# Tuning an antibody Fv against a VOC domain-containing protein

A surface that mixes oily side chains with charged ones poses a chemical problem: a binder gains by covering the former, but pays for stripping water from the latter unless it supplies polar partners. The site on this target, a VOC domain-containing protein, is such a surface, with largely hydrophobic strands beside loops and helices that carry both acids and bases.

Target sequence: MAKFVLNSMLLGSTDAERLKAWYRDGFHAEVDGYGNLNLGGFGLVIEQRDDVTTKTVEPGRHIVNFEVEDIEAAAAHLRTLDVDWLVHPEDRGVGWFATLIDPDGNYVQLIQMKPEYFANL

Starting antibody Fv: VH: EVQLVESGAEVKKPGSSVKVSCKASGDSFRRYTFSWVRQAPGQGLEWMGGIVPIFGTANYAQKFQGRVTITADESTSTAYMELSSLRSEDTAVYYCARYDEGFFSPPKEGTDREVWGQGTTVTVSS VL: QSALTQPASVSGSLGQSVTISCTGSSSNIGRGYAVSWYQQHPGKAPNLMIYDSIRSSGVSNRFSGSKSGNTASLTISGLQAEDEADYYCSSTGRDGKTVFGGGTKLTVL

Here is the predicted structure of the unmutated complex.
């Protein structure tokens, strides 16, 4: 039986170095020996491309989600970096959610789930 | 299209209780949060509490703690608010509201995130 | 106590702009919590117009929301007669409890 592991995502950018710095600094990513970002074992590969727009026109098509233990602490850190916010932390019943806009206009979401969420998995 | 239909107007005596229903049509009931907001004549909006049906947990404004009970019945897609020990100052329109998009989606320009019921008038008089 | 303070009334002439303020504290608006703006015409249910800066369906871009420090603002440009209504701000805290401002009556002159 073939085994599939989702281990990385590639983000194409017209300014890959700017985008990489944003994720590295915003989310404390480790940098591997190839210069790619690593986030708890998940790879984030950011590559220069000329076949994408400078800003996305469909920011909700794919949304990168970061689970956080403390969304207020995460938000406080991100505010020191002058990031763009679509949604500051809010309670949506099952958890706390916040949405950022990366330099290419993509939505990036923070999630802190309430304990009850895990009991219903 | 989602709609919230509240139960009809009620006239109550002081000291009694009222239970207002809020029936949701359309989508899965479980993925939403429901809130109850009241408005006394000539007054502003006052949040009473809300419920997360999938957890079965309710959260209440401190002012109403001990007098209000909010419940949800998934089998009938209906949320309920019961207010006990009624007094004349509880005379108000009672609205239910529902958060219209899924819990996980970020907000989107040009969509309705909240849907409100038509309101239920409760009159408390002797 | 997480009160949100609004002026009781504001007025403006047709075609002009008005701003309605909603002042909270460092524990709510100043912490970055979202502020919702509701419009209510007489005899009608409230209608969510803006969530922070994000407009609901059918809401004109004449309506805009912003926050700075402990204060959120709703700005209505190009005032029209139908903009005459009561306006409420609200915010939901970390404890999941929502608070409404006292409301602002907008009169269009």
């Amino acid at each position: 039986m073939a085994k599939f592991v989702l281990n990385s995502m590639l983000l194409g950018s017209t300014d890959a170095e700017r985008l990489k710095a944003w994720y590295r600094d915003g989310f404390h990513a480790e940098v591997d020996g190839y210069g790619n970002l690593n986030l708890g074992g998940f790879g984030l590969v950011i590559e220069q491309r000329d076949d994408v727009t400078t800003k996305t026109v469909e920011p909700g098509r794919h949304i990168v989600n970061f689970e956080v233990e403390d969304i207020e602490a995460a938000a406080a850190h991100l505010r020191t970096l002058d990031v763009d916010w679509l949604v500051h932390p809010e309670d949506r019943g099952v958890g706390w959610f916040a949405t950022l806009i990366d330099p290419d206009g993509n939505y990036v979401q923070l999630i802190q789930m309430k304990p009850e969420y895990f009991a219903n998995l | 299209e989602v709609q919230l239909v509240e139960s009809g107007a009620e006239v109550k005596k002081p000291g009694s209780s009222v239970k207002v229903s809020c029936k949701a049509s359309g989508d899965s009931f479980r993925r939403y949060t429901f809130s109850w907001v009241r408005q006394a004549p000539g007054q502003g909006l006052e949040w009473m509490g809300g419920i997360v049906p999938i957890f079965g947990t309710a959260n209440y404004a401190q002012k109403f703690q001990g007098r209000v009970t909010i419940t949800a019945d998934e089998s009938t897609s209906t949320a309920y608010m019961e207010l006990s020990s009624l007094r004349s100052e509880d005379t108000a329109v009672y609205y239910c509201a529902r958060y219209d998009e899924g819990f996980f989606s970020p907000p989107k320009e040009g969509t309705d995130r909240e849907v409100w019921g038509q309101g239920t008038t409760v009159t408390v008089s002797s | 106590q997480s009160a949100l303070t609004q002026p009781a009334s504001v007025s403006g002439s047709l075609g002009q702009s008005v701003t309605i303020s909603c002042t909270g504290s460092s524990s709510n608006i100043g912490r970055g919590y979202a502020v919702s703006w509701y419009q209510q015409h007489p005899g009608k249910a409230p209608n969510l117009m803006i969530y922070d800066s994000i407009r609901s369906s059918g809401v004109s871009n004449r309506f805009s929301g912003s926050k700075s420090g402990n204060t959120a603002s709703l700005t209505i440009s190009g005032l029209q007669a139908e903009d005459e209504a009561d306006y409420y701000c609200s915010s939901t805290g970390r404890d999941g409890k929502t608070v409404f401002g006292g409301g602002t009556k907008l009169t269009v002159l």

Structures here are computed, and binding changes reflect how a prediction model rates each variant's interface; nothing is measured. Numbering is sequential along each chain.

Initially, the binder's CDR-H3 hydrogen-bonds through its backbone to target Arg92 and covers neighboring hydrophobic residues. CDR-H2 lies against target Val94 and Tyr117, while light-chain arginines meet target Asp70 and Glu72. Each step modifies the running best and is compared with it.

## Step 1: heavy-chain P107L

The CDR-H3 swap P107L is predicted to weaken binding greatly. Proline rests against target Val87, whereas the leucine variant cannot be placed reliably. Leucine is also hydrophobic, so the likelier loss is the backbone restraint of proline's ring. The starting design remains the running best.

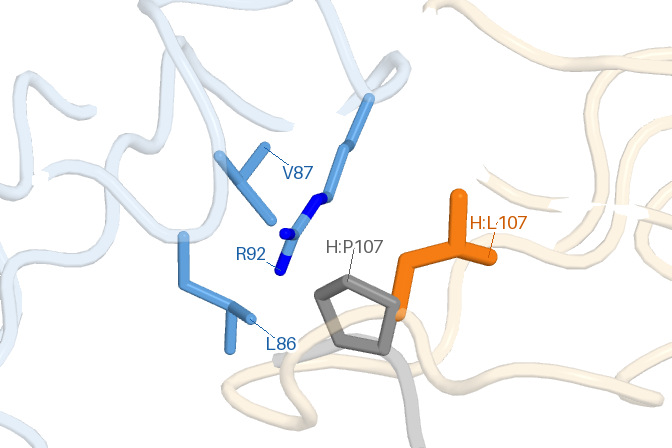
Heavy-chain P107L beside target Leu86, Val87 and Arg92, with the old side chain gray, the new one orange and target residues blue. Dashes in these pictures mark polar contacts in a single prediction; some don't hold up in repeat predictions, and the text doesn't count them.

## Step 2: heavy-chain P106L/P107V

With P106L/P107V, the Fv is expected to be a weaker binder. Heavy-chain Pro106 normally meets target Ile63 and Thr99, and its neighbor meets target Val87. Neither replacement has a trustworthy modelled position. The proline pair may hold CDR-H3 in shape, though the two swaps' effects cannot be separated. Both prolines stay.

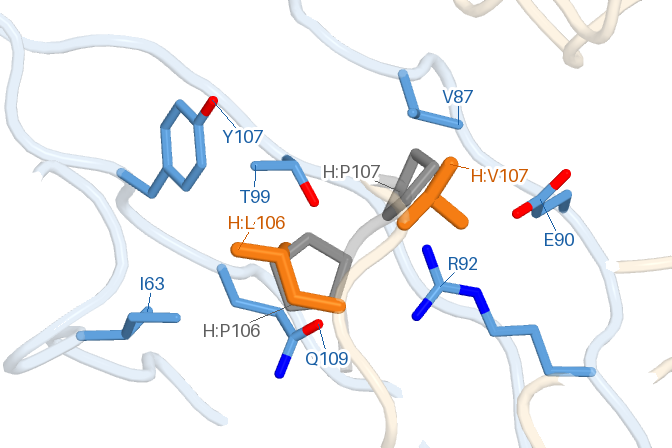
Heavy-chain P106L/P107V with target Ile63, Val87, Arg92 and Thr99.

## Step 3: heavy-chain F55Y and light-chain R31Y

Together, heavy-chain F55Y and light-chain R31Y are predicted to be neutral. In CDR-H2, tyrosine keeps phenylalanine's contacts and adds a hydrogen bond to the backbone of target Val94. In CDR-L1, tyrosine trades arginine's salt bridge with target Glu72 for a hydrogen bond, while light-chain Tyr33 loses its own bond to that acid. Gains and losses may cancel, and neither swap is kept.

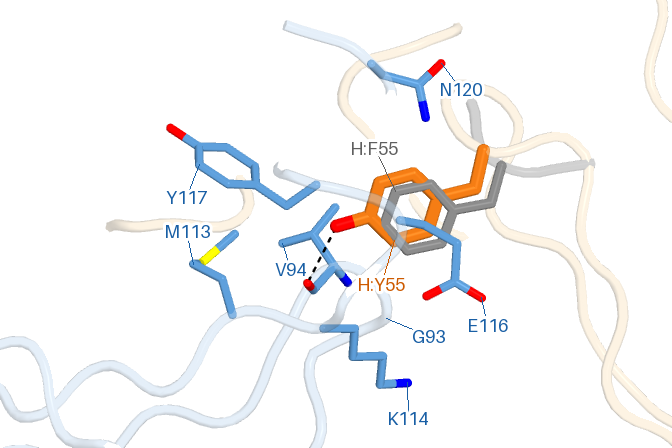
Heavy-chain F55Y among target Val94, Lys114, Glu116 and Tyr117.

## Step 4: heavy-chain S105W

Predicted affinity is lower with S105W in CDR-H3. Serine hydrogen-bonds to target Arg92 through its backbone, which tryptophan could do in principle, yet the variant yields no dependable binding geometry. The bulky indole may leave the loop unable to settle around the arginine. Serine is retained.

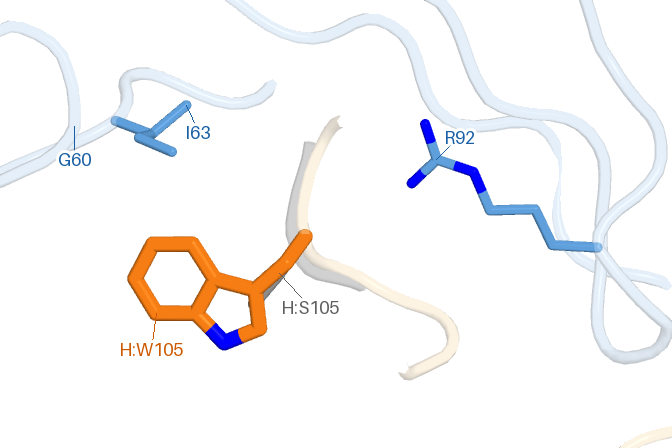
Heavy-chain S105W near target Gly60, Ile63 and Arg92.

## Step 5: heavy-chain F55V

F55V leaves predicted affinity about the same. Phenylalanine spans target Val94, Lys114, Glu116 and Tyr117, of which the shorter valine reaches only Lys114. Heavy-chain Phe103 also loses its hold on target Arg92. In possible compensation, heavy-chain Ile54 meets target Tyr117 and joins heavy-chain Arg30 in hydrogen-bonding to target Asn120. The running best is unchanged.

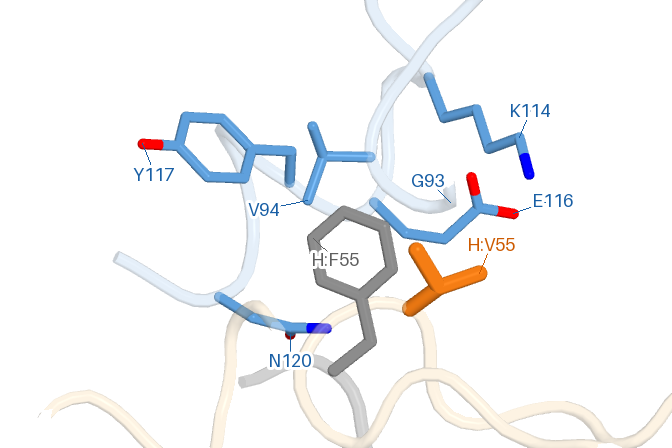
Heavy-chain F55V with target Val94, Lys114, Tyr117 and Asn120.

## Step 6: light-chain R94N

In CDR-L3, R94N is predicted to be neutral. Arginine forms salt bridges with target Asp70 and Glu72 and leans on target Trp96; asparagine instead makes a backbone hydrogen bond to that tryptophan. Salt bridges at an interface often return little more than the cost of desolvating their charges, which may apply here. Arginine stays.

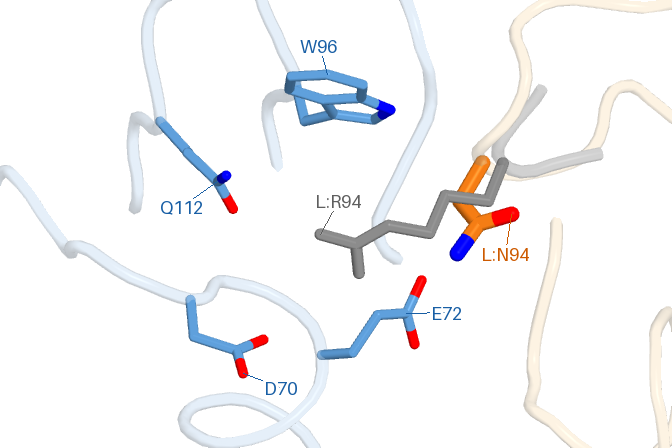
Light-chain R94N beside target Asp70, Glu72 and Trp96.

## Step 7: light-chain G93A

The adjacent swap, G93A, is expected to leave affinity essentially unchanged. Glycine only grazes target Trp96, and alanine finds no lasting partner, although the backbone of light-chain Arg94 gains a hydrogen bond to that tryptophan. The methyl group seems tolerated without being useful, and is not carried forward.

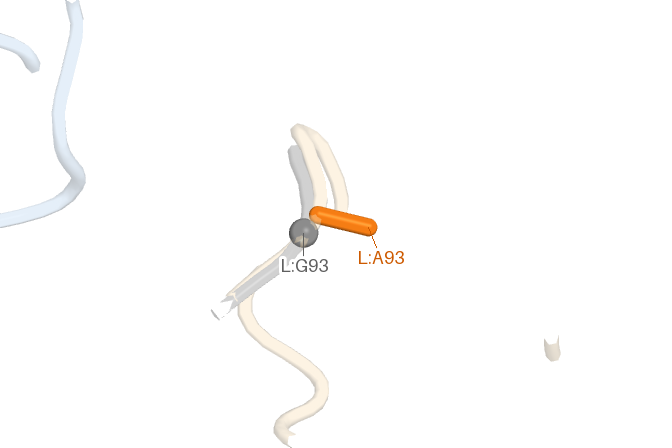
Light-chain G93A, with no target residue near enough to be drawn.

## Step 8: light-chain R94S

R94S is predicted neither to strengthen nor to weaken binding. Serine gives up the salt bridges to target Asp70 and Glu72, making only glancing contact with target Glu72 and Trp96. As with asparagine, the result suggests that arginine's charge pairing brings little net benefit. The swap is set aside.

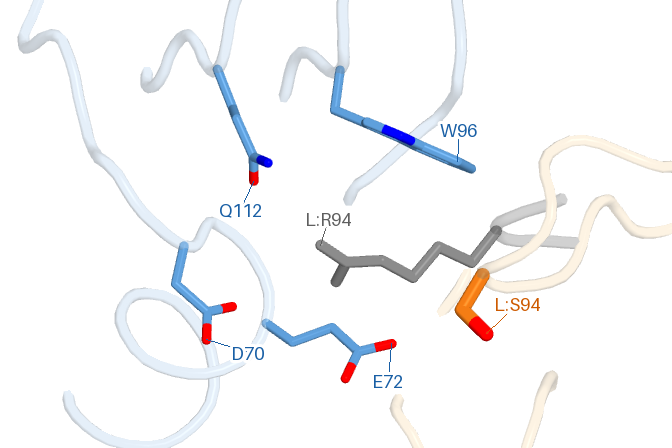
Light-chain R94S facing target Asp70, Glu72 and Trp96.

## Step 9: heavy-chain F55L

F55L is predicted to strengthen binding. Leucine keeps contact with target Val94, Glu116 and Tyr117 while releasing Lys114. Across the interface, light-chain Tyr33 and Ile54 gain contacts with target Pro89 and Val87, respectively, although heavy-chain Phe104 leaves target Tyr117 and light-chain Arg94 leaves target Trp96.

Leucine reaches farther than valine but is less bulky than phenylalanine or tyrosine, so it may cover this patch while letting the Fv seat better. This variant becomes the running best.

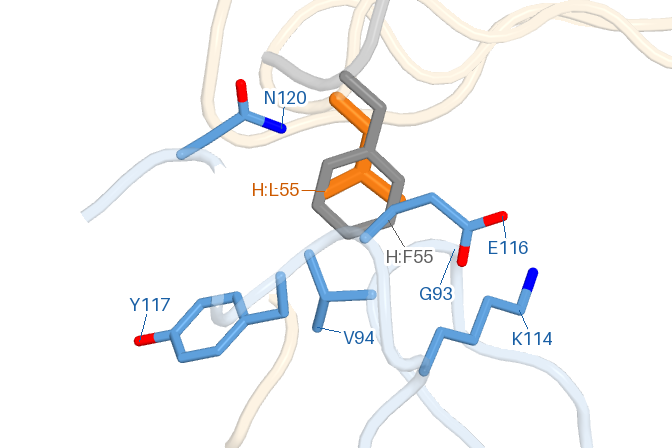
Heavy-chain F55L among target Val94, Lys114, Glu116 and Tyr117.

## Step 10: heavy-chain F103P

Predicted affinity holds roughly steady with F103P in CDR-H3. Proline preserves the backbone hydrogen bond to target Arg92 and the contact with Val94, but lies against target Phe97 instead of Arg92. Elsewhere, hydrogen bonds to target Asn120 appear, while heavy-chain Leu55 loses target Val94. The aromatic ring seems dispensable, but the swap offers no advantage and is dropped.

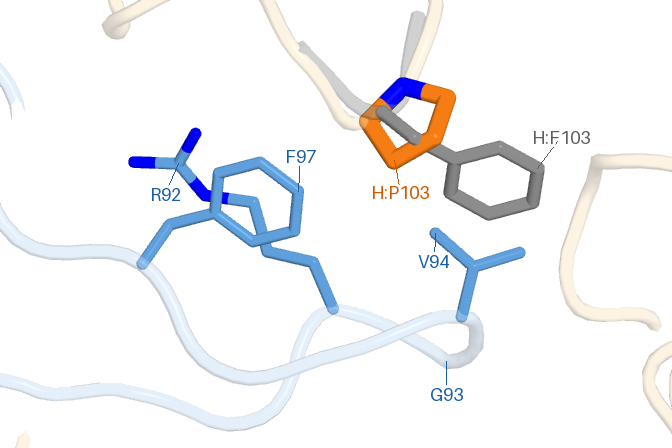
Heavy-chain F103P with target Arg92, Val94 and Phe97.

## Step 11: heavy-chain R113Q

R113Q, also in CDR-H3, is predicted to be neutral. Arginine forms a salt bridge with target Glu90 but sits near the positive charge of target Arg92. Glutamine engages neither consistently. Removing an attraction and a repulsion together plausibly leaves the balance intact, and the running best keeps arginine.

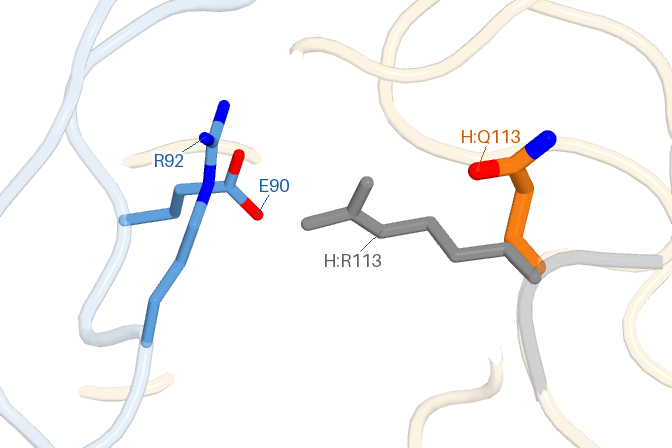
Heavy-chain R113Q near target Glu90 and Arg92.

## Step 12: light-chain R31G/Y33F

The CDR-L1 pair R31G/Y33F is expected to enhance affinity. Glycine surrenders arginine's salt bridge to target Glu72 and scarcely reaches the target. Phenylalanine loses tyrosine's hydrogen bond to the same acid, but its ring stays against target Glu72 and Pro89 and now reaches Trp96. Light-chain Asp52 also gains a hydrogen bond to target His88.

Nonpolar contact may suit this patch better than polar bonds to the glutamate, although neither swap can be credited alone. Both join F55L in the running best.

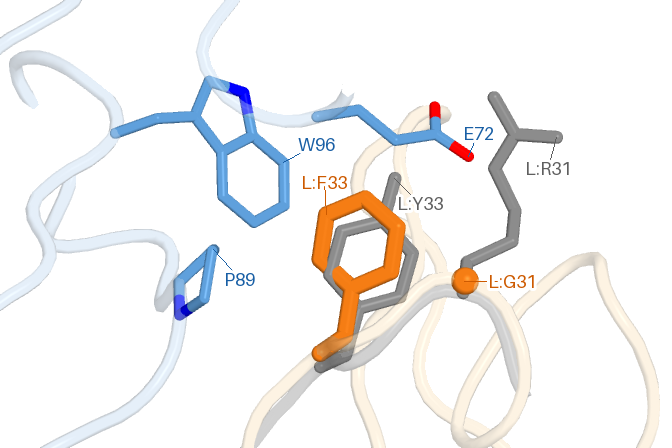
Light-chain R31G/Y33F with target Glu72, Pro89 and Trp96.

## Step 13: heavy-chain L55H

With L55H, the Fv is expected to bind about as well as the running best. Histidine touches target Val94, Glu116 and Tyr117, just as leucine does, and heavy-chain Phe104 regains target Tyr117. Since a polar ring can stand in for leucine, moderate size may matter more here than hydrophobicity. Leucine is retained.

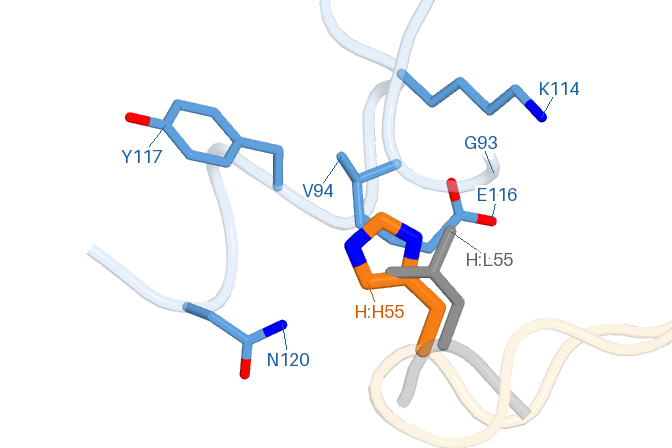
Heavy-chain L55H beside target Val94, Glu116 and Tyr117.

## Step 14: light-chain G96S

G96S in CDR-L3 is predicted to be beneficial. Glycine merely brushes target Asp91 and Trp96, whereas serine hydrogen-bonds to Asp91. A small hydroxyl group suits a nearby carboxylate, and with no contact changes elsewhere, this bond is the likeliest explanation. The swap enters the running best.

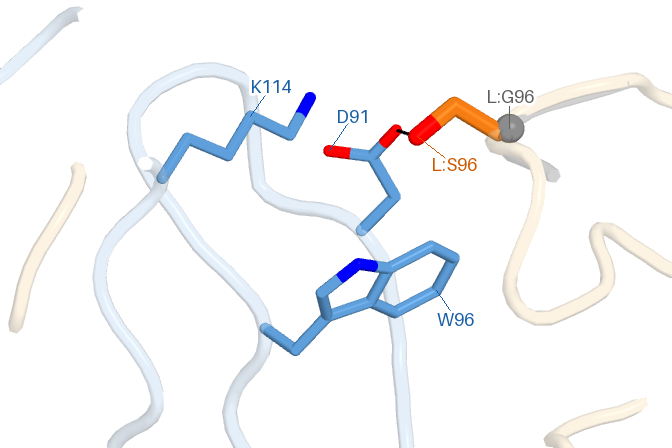
Light-chain G96S with target Asp91, Trp96 and Lys114.

## Step 15: heavy-chain T57K and light-chain R94E

Combining heavy-chain T57K with light-chain R94E is expected to reduce affinity. In CDR-H2, lysine keeps threonine's contact with target Glu116 and adds a salt bridge. In CDR-L3, glutamate puts negative charge beside target Asp70 and Glu72, formerly arginine's partners. Uncharged replacements there are tolerated in earlier steps, so repulsion is a likelier cause than the lost bridges, though neither swap is tested alone. Both are discarded.

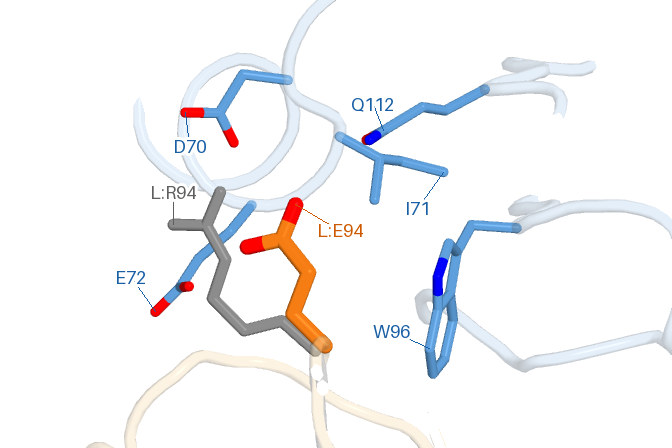
Light-chain R94E facing target Asp70, Glu72 and Trp96.

## Step 16: heavy-chain P106W

P106W is predicted to be deleterious. In the running best, proline contacts target Ile63, Thr99 and Tyr107; tryptophan exchanges Thr99 for target Gly60. Its CDR-H3 neighbors gain nonpolar contacts, but hydrogen bonds disappear between the heavy-chain Phe104 backbone and target Arg92, and between light-chain Tyr51 and target Glu90. The large ring probably displaces the loop at a cost that extra contact cannot repay. Proline stays.

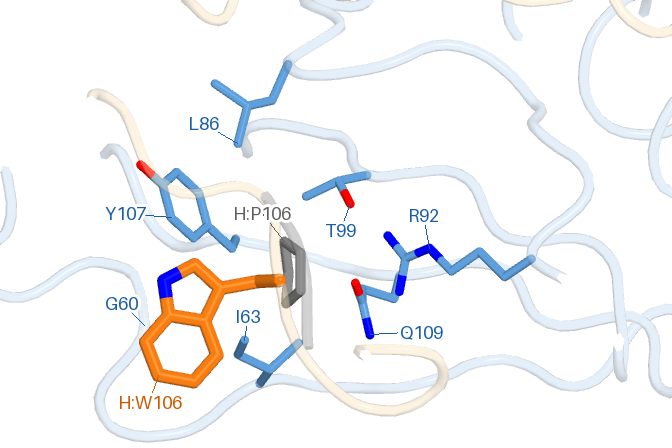
Heavy-chain P106W among target Gly60, Ile63, Thr99 and Tyr107.

## Step 17: heavy-chain R113W and light-chain T92N

Predicted affinity is lower when heavy-chain R113W accompanies light-chain T92N. Tryptophan loses both the salt bridge to target Glu90 and the repulsion from Arg92, finding no stable partner. In CDR-L3, threonine's faint contacts with target Asp91 and Trp96 become equally faint ones with Glu90 and Asp91. These contacts do not explain the decline, and neither swap is kept.

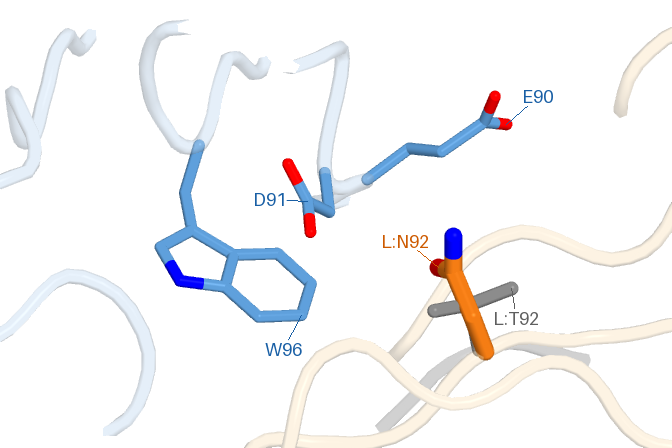
Light-chain T92N near target Glu90, Asp91 and Trp96.

## The resulting design

The overall best comes from step 14 and carries heavy-chain F55L with light-chain R31G/Y33F/G96S. It is expected to be a much stronger binder than the starting Fv, although confidence in its modelled interface is only moderate.

Final sequence: VH: EVQLVESGAEVKKPGSSVKVSCKASGDSFRRYTFSWVRQAPGQGLEWMGGIVPILGTANYAQKFQGRVTITADESTSTAYMELSSLRSEDTAVYYCARYDEGFFSPPKEGTDREVWGQGTTVTVSS VL: QSALTQPASVSGSLGQSVTISCTGSSSNIGGGFAVSWYQQHPGKAPNLMIYDSIRSSGVSNRFSGSKSGNTASLTISGLQAEDEADYYCSSTGRDSKTVFGGGTKLTVL

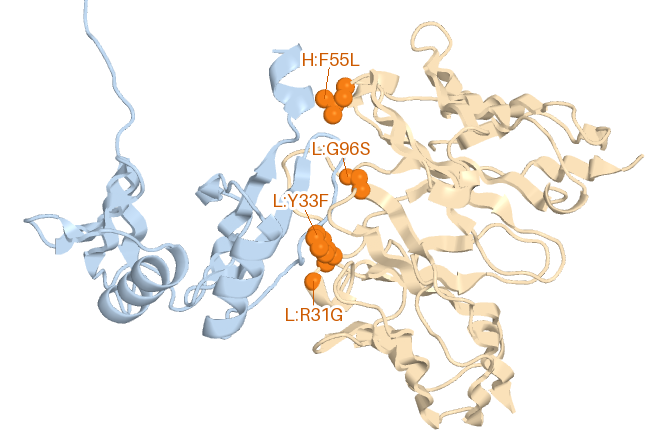
The whole final complex, with the target pale blue, the binder pale orange and side chains that differ from the start as orange spheres.

## What this target wants from a binder

The predictions favor an interface built around heavy-chain residues 103 to 107. The backbone of Phe103, Phe104 and Ser105 holds target Arg92, while the Phe104 ring covers target Phe97 and Met113. Heavy-chain Pro106 and Pro107 appear to maintain that arrangement, so both are worth preserving, and tryptophan at 105 or 106 is disfavored.

Around this core, the predictions favor a medium-sized side chain, leucine or histidine, at heavy-chain 55, and a small hydrogen-bond donor at light-chain 96 facing target Asp91. They also favor light-chain Gly31 and Phe33 as a pair, with the ring against target Pro89 and Trp96.

Salt bridges seem to add little to predicted affinity: light-chain 94 accepts asparagine or serine, and heavy-chain 113 accepts glutamine. On the weaker evidence of paired swaps, the predictions argue against combining heavy-chain Trp113 with light-chain Asn92, and against an acid at light-chain 94, beside target Asp70 and Glu72.